Biochemist: The target is an SRPBCC family protein from the Terrabacteria group: MSDSKKPTWSASGVVDAPPKEVWKALVRFLEQSGLGKVTVDEAERRVSLQGEWWYRGEHIVKDHNGGSLIQYRVYNIAPGTTRWMVPLFAPSKGKLREQFQDLLRTLGQTLRAGARYRPSKISSE

The starting nanobody, numbered sequentially along its chain, is: EVQLVESGGGVVQPGRSLRLSCAASGFSLIFVIMSWVRQAPGKGLEWIGDIPGNDITNYNPSLKSLVTISRDDSTNTLYLQMNSLRAEDTAIYYCAKWKYPKPTDIELWGKGTLVTVSS

Modelled complex:
Amino acid sequence: MSDSKKPTWSASGVVDAPPKEVWKALVRFLEQSGLGKVTVDEAERRVSLQGEWWYRGEHIVKDHNGGSLIQYRVYNIAPGTTRWMVPLFAPSKGKLREQFQDLLRTLGQTLRAGARYRPSKISSE
Amino acid sequence: EVQLVESGGGVVQPGRSLRLSCAASGFSLIFVIMSWVRQAPGKGLEWIGDIPGNDITNYNPSLKSLVTISRDDSTNTLYLQMNSLRAEDTAIYYCAKWKYPKPTDIELWGKGTLVTVSS
Repeated sequence: MSDSKKPTWSASGVVDAPPKEVWKALVRFLEQSGLGKVTVDEAERRVSLQGEWWYRGEHIVKDHNGGSLIQYRVYNIAPGTTRWMVPLFAPSKGKLREQFQDLLRTLGQTLRAGARYRPSKISSE
Repeated sequence: EVQLVESGGGVVQPGRSLRLSCAASGFSLIFVIMSWVRQAPGKGLEWIGDIPGNDITNYNPSLKSLVTISRDDSTNTLYLQMNSLRAEDTAIYYCAKWKYPKPTDIELWGKGTLVTVSS
């Protein structure tokens, strides 16, 4: 059964380094950020960072032409009593894009690899 | 785990400016609502203002011309800029985290930083 919850925002990026190296760097970066609770699924190369109210950010690292594709999805996980309020206070999509671009830049610098932002749609799988 | 640490307080002369900092860890400031609150000696708590993730700040109308709340997302740090300080601004200043967007749902307070305005 597929996940029926739709992300509030998504994007992808390409890093010109092997997926295993990109994965390790991404997980380390998120775990050391101190910005939320990190959950790691090594088999799916999925790592998520979850805040205490509404934010859940998921990253999936996939093989892409000898490099890596990072799919980033943002979910609203607020309790039902407050979920309707999230759009009134949440950062703009532009802010989310800027932060994802900063992450890609950091990964590229850390791995000494090209890194670039790509808007994309999330495929259901 | 989840912590708020205020700093930047001290003794300042009337008319001067001061910027307070609130370093947050364990959560991201852009995904919550944050407040600055103060308590003068022998007085109740006074709300200064709020800043949510969309940066649409709200201020106590009596303080609006004297204060500015800002946030540095790269360091996960909240700031309170105070200008034209007066003796009545002497207080312990706290940053506070709301769990939800209700005024009564402050979940976490910092330990506070003391500002003394003395001539």

Structural biologist: All structures and changes in binding here are computed, not measured.

Biochemist: Will the target be bound less tightly after G26T?

Structural biologist: No, about equally tightly in the prediction. This CDR1 position forms a backbone hydrogen bond with target G34 as either glycine or threonine, and the added side chain finds no new partner. The starting design remains the parent sequence, on which the next trial builds.

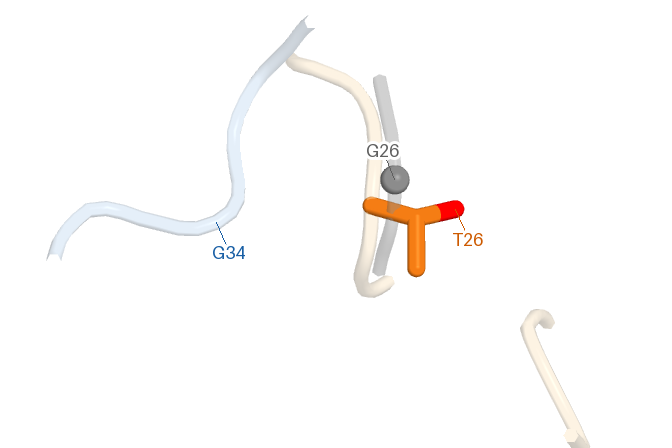
G26T beside target G34, with the old side chain gray, the new one orange and target residues blue. Only one of the repeated predictions is pictured each time, with dashes for its possible hydrogen bonds; the text counts only contacts that most of the models share.

Biochemist: Does I33S improve binding to the target?

Structural biologist: No, it makes predicted binding far worse, so isoleucine stays. In CDR1, I33 rests against target F89. The variant has no reliable pose, but a small, polar serine would probably cover that aromatic ring poorly.

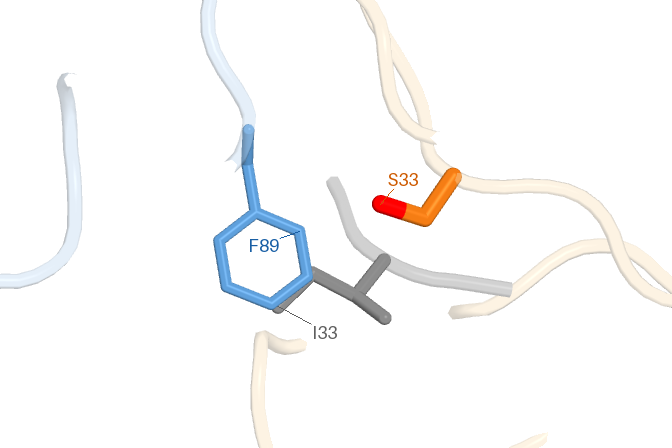
I33S with target F89.

Biochemist: Does F31M impair binding?

Structural biologist: Yes, modelled binding is impaired, and the substitution is dropped. F31 in CDR1 nestles among target W54, Y55, P91 and L96, while its backbone hydrogen-bonds to that tryptophan. Methionine's placement is uncertain. Although hydrophobic, it may be a poor substitute for a flat, rigid ring.

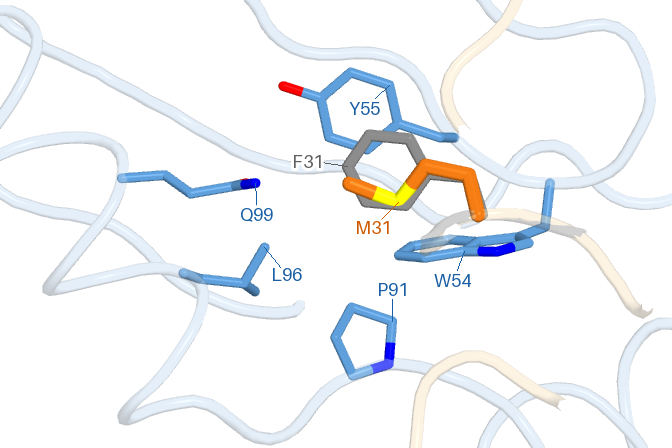
F31M among target W54, Y55, P91 and L96.

Biochemist: Does G53I raise, lower or preserve binding?

Structural biologist: It lowers predicted binding sharply, so glycine is kept. G53 in CDR2 makes a backbone-to-backbone hydrogen bond with target F89. No dependable pose emerges for the variant, and I suspect such a close approach leaves little room for a side chain.

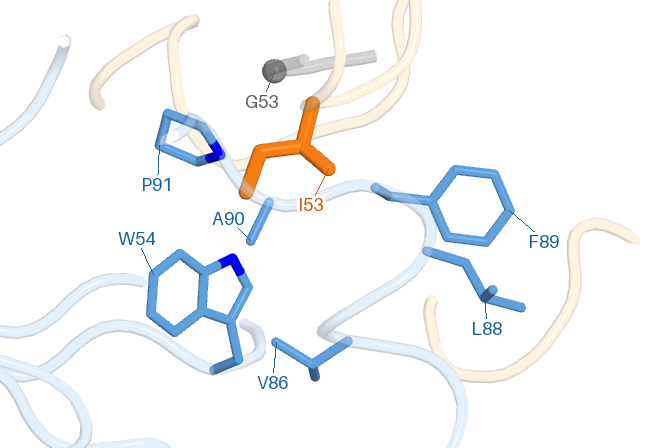
G53I laid onto the parent sequence's pose, near target W54, L88, F89 and A90.

Biochemist: Which word fits the F31R variant's binding, stronger or weaker?

Structural biologist: Much weaker, as computed, and the binder keeps F31. Its ring lies against target W54, Y55, P91 and L96, where arginine would bring a charge into largely nonpolar surroundings. That is an inference, since the variant cannot be placed with confidence.

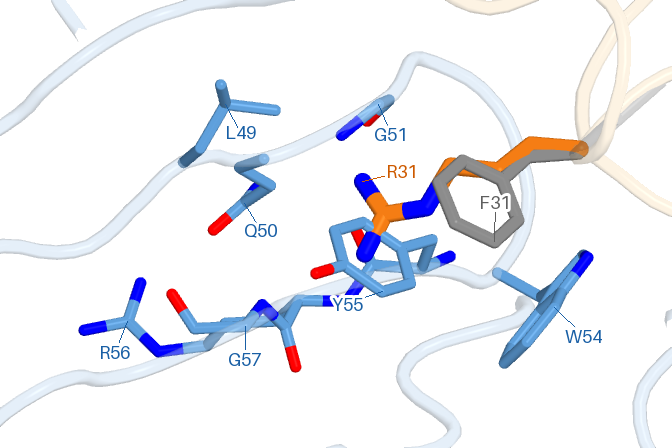
F31R laid onto the parent sequence's pose, near target G51, W54, Y55 and R56.

Biochemist: Will the target be held less tightly after G53V?

Structural biologist: Yes, far less tightly, by prediction, so glycine stays again. The pose is too uncertain to say whether the backbone bond to target F89 survives. Valine and isoleucine both branch close to the backbone, and either could crowd the target or disfavor a loop shape that glycine allows.

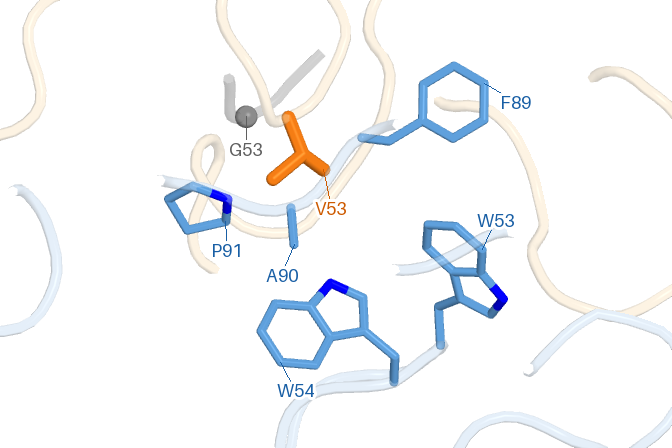
G53V overlaid on the parent sequence's pose, with target W53, W54, F89 and P91.

Biochemist: Does N54D improve binding?

Structural biologist: No, it is expected to make binding much worse, and it is discarded. N54 in CDR2 hydrogen-bonds to the backbone of target L88, and both pairs backbones with target F89 and packs against it. The variant gives no trustworthy pose. Aspartate has a similar shape, but it adds a charge and lacks the amide donor that the target backbone may need.

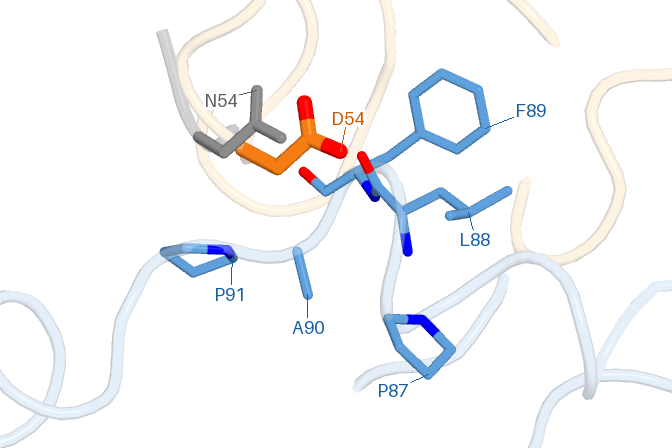
N54D overlaid on the parent sequence's pose, beside target P87, L88 and F89.

Biochemist: Does E107D impair binding?

Structural biologist: No, it improves predicted binding, and this variant becomes the parent sequence. Binder E107, in CDR3, sits near target E52, another negative charge. Aspartate is still close to it, but binder K97, already salt-bridged to that glutamate, now packs against it too. The shorter acid may let the pair settle together.

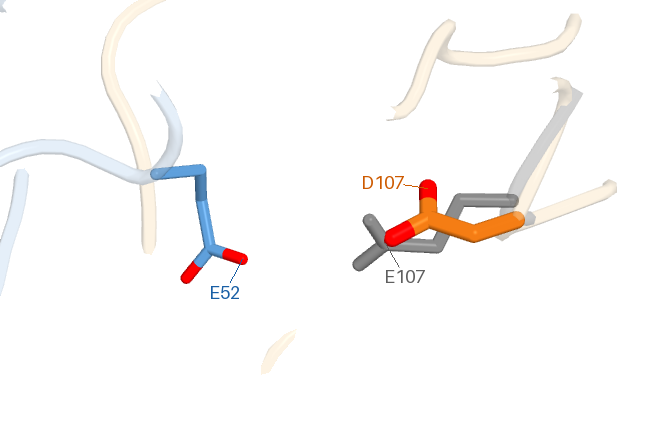
E107D near target E52.

Biochemist: Tell me whether F27Y raises, lowers or preserves binding.

Structural biologist: It greatly lowers computed binding and is not carried forward. F27 in CDR1 shares a backbone hydrogen bond with target G34 and leans on target E52. Tyrosine's extra hydroxyl may be hard to accommodate, though there is no reliable pose to show how.

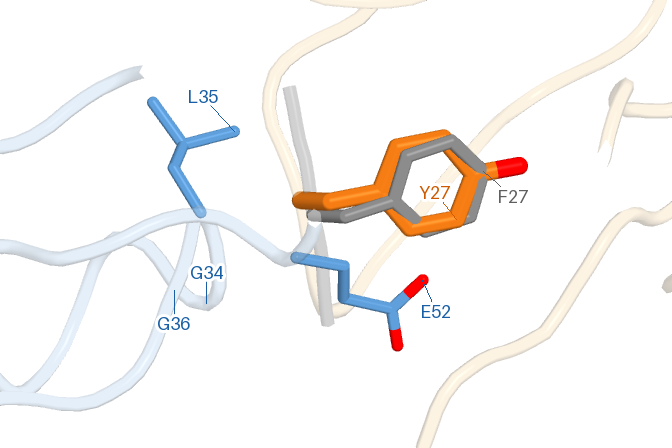
F27Y with target G34, L35, G36 and E52.

Biochemist: Is binding stronger or weaker with S28N?

Structural biologist: Stronger, in the prediction, so it joins E107D in the parent sequence. Serine and asparagine at this CDR1 position both pack against target L35 and form a backbone hydrogen bond with it. These contacts don't explain the gain.

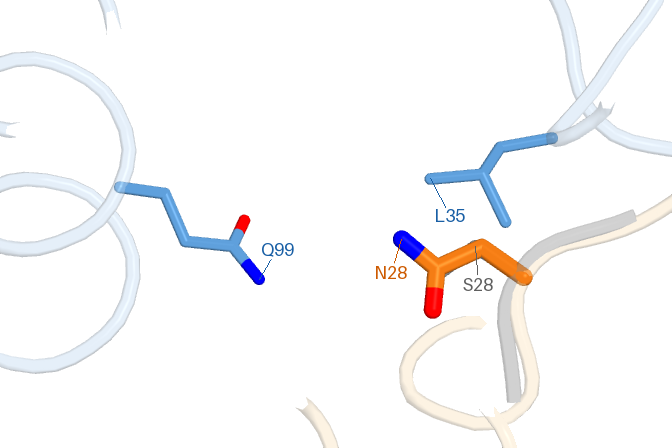
S28N with target L35 and Q99.

Biochemist: With N28 in the binder, will the target be bound less tightly after F27Y?

Structural biologist: Yes, less tightly as modelled, so phenylalanine stays. Binder F27 now only grazes target G34, L35 and G36. Tyrosine makes a backbone hydrogen bond with target G34, and binder D73 gains packing against target K95. Those additions don't account for the decline, but tyrosine fares worse in both backgrounds.

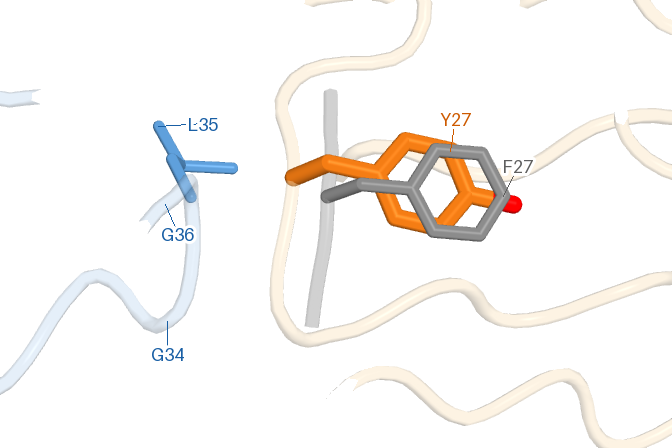
F27Y with target G34, L35 and G36.

Biochemist: Does I30Y improve binding?

Structural biologist: No, predicted binding is far worse, and isoleucine is retained. In the current parent sequence, I30 of CDR1 lies against target P91. The variant's position is unresolved, but a long aromatic side chain may be too bulky there.

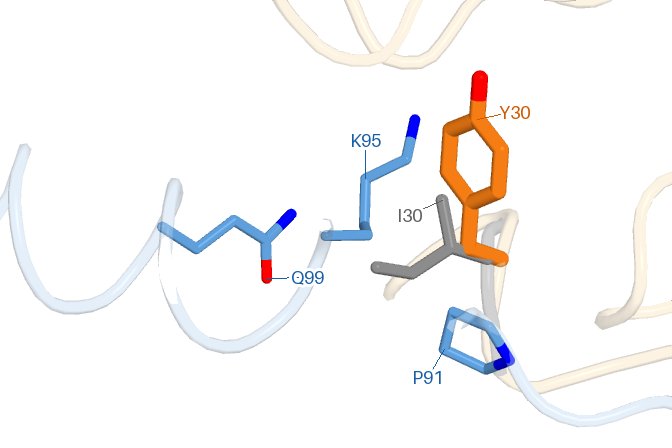
I30Y laid onto the parent sequence's pose, near target P91, K95 and Q99.

Biochemist: Does Y100G impair binding?

Structural biologist: No, it greatly improves predicted binding and enters the parent sequence. Y100 in CDR3 packs against target W53, P79 and T82, whereas glycine just brushes the tryptophan. Elsewhere, binder I33 gains contact with target W53, and binder V2 with target E52. Removing the ring, or freeing the backbone, may let the whole nanobody seat better. A side chain can touch the target extensively and still be a liability.

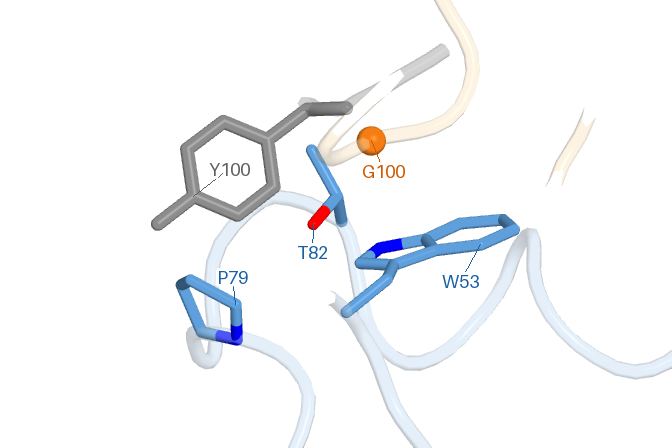
Y100G with target W53, P79 and T82.

Biochemist: Does G100F raise, lower or preserve binding?

Structural biologist: It lowers modelled binding steeply, so glycine remains. Phenylalanine restores packing against target W53, which glycine hardly reaches, but binder V2 loses its contact with target E52. Both aromatic residues do much worse than glycine, suggesting that the trouble is bulk or lost flexibility more than tyrosine's hydroxyl.

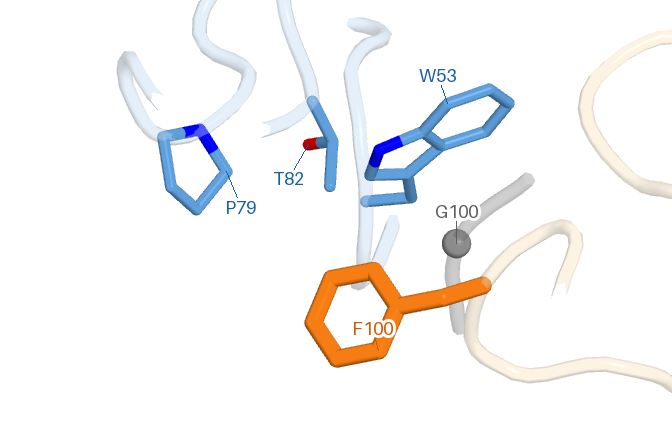
G100F with target W53, P79 and T82.

Biochemist: Pick the word for the P101D variant's binding: stronger or weaker?

Structural biologist: Far weaker, by prediction, and proline is kept. P101 in CDR3 sits against target W53, T82, M85 and F89. With aspartate the pose shifts: it contacts target G51, W53 and W54 and hydrogen-bonds to the target backbone from E52 through Y55. Binder F31 picks up target L35 and Q99, and binder N54 bonds to the backbone of target P87. However, binder V2 and F27 leave target E52, and binder G26 loses its bond to target G34. The new contacts apparently cannot repay these losses and the removal of a rigid, nonpolar residue from a hydrophobic patch.

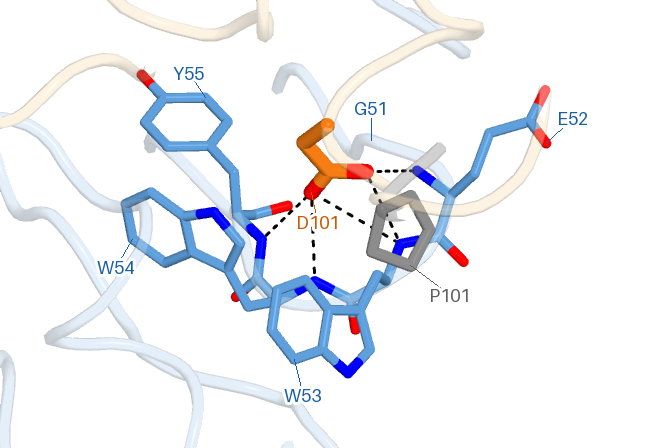
P101D with the old binder laid onto the new pose, beside target G51 through Y55.

Biochemist: Which design comes out best overall?

Structural biologist: The one carrying S28N, Y100G and E107D. It has a confidently modelled interface and is predicted to bind far better than the start: EVQLVESGGGVVQPGRSLRLSCAASGFNLIFVIMSWVRQAPGKGLEWIGDIPGNDITNYNPSLKSLVTISRDDSTNTLYLQMNSLRAEDTAIYYCAKWKGPKPTDIDLWGKGTLVTVSS

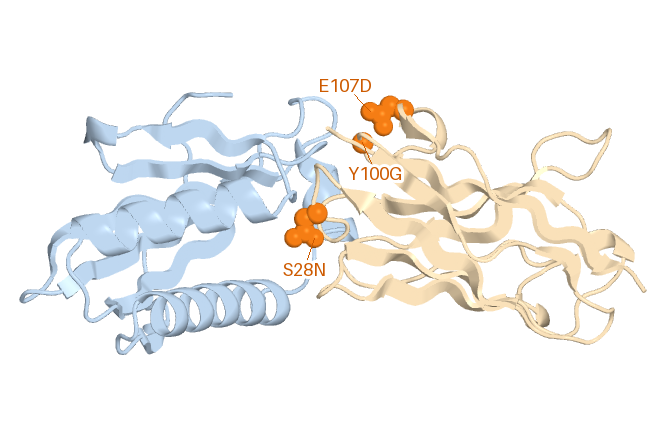
The whole final complex, with the target pale blue, the binder pale orange and the S28N, Y100G and E107D sites as orange spheres.

Biochemist: What does this target want from a binder?

Structural biologist: The predictions favor well-fitted nonpolar side chains against target W53, W54, Y55, F89 and P91. On the binder, that means an aromatic F31, aliphatic I30 and I33, and P101, with the untested P52 alongside. Hydrogen bonds to the target backbone flank this core: binder G26 and N28 meet target G34 and L35, while binder G53 and N54 hold the stretch at target L88 and F89. Around target E52, the favored binder residues are the salt-bridging K97, phenylalanine at 27 and the shorter acid at 107.

Binder position 26 tolerates threonine, but glycine is preferred at 53 and 100. The predictions argue against branched residues at 53, aromatics at 100, tyrosine at 27 or 30, serine at 33, methionine or especially arginine at 31, and aspartate at 54 or 101.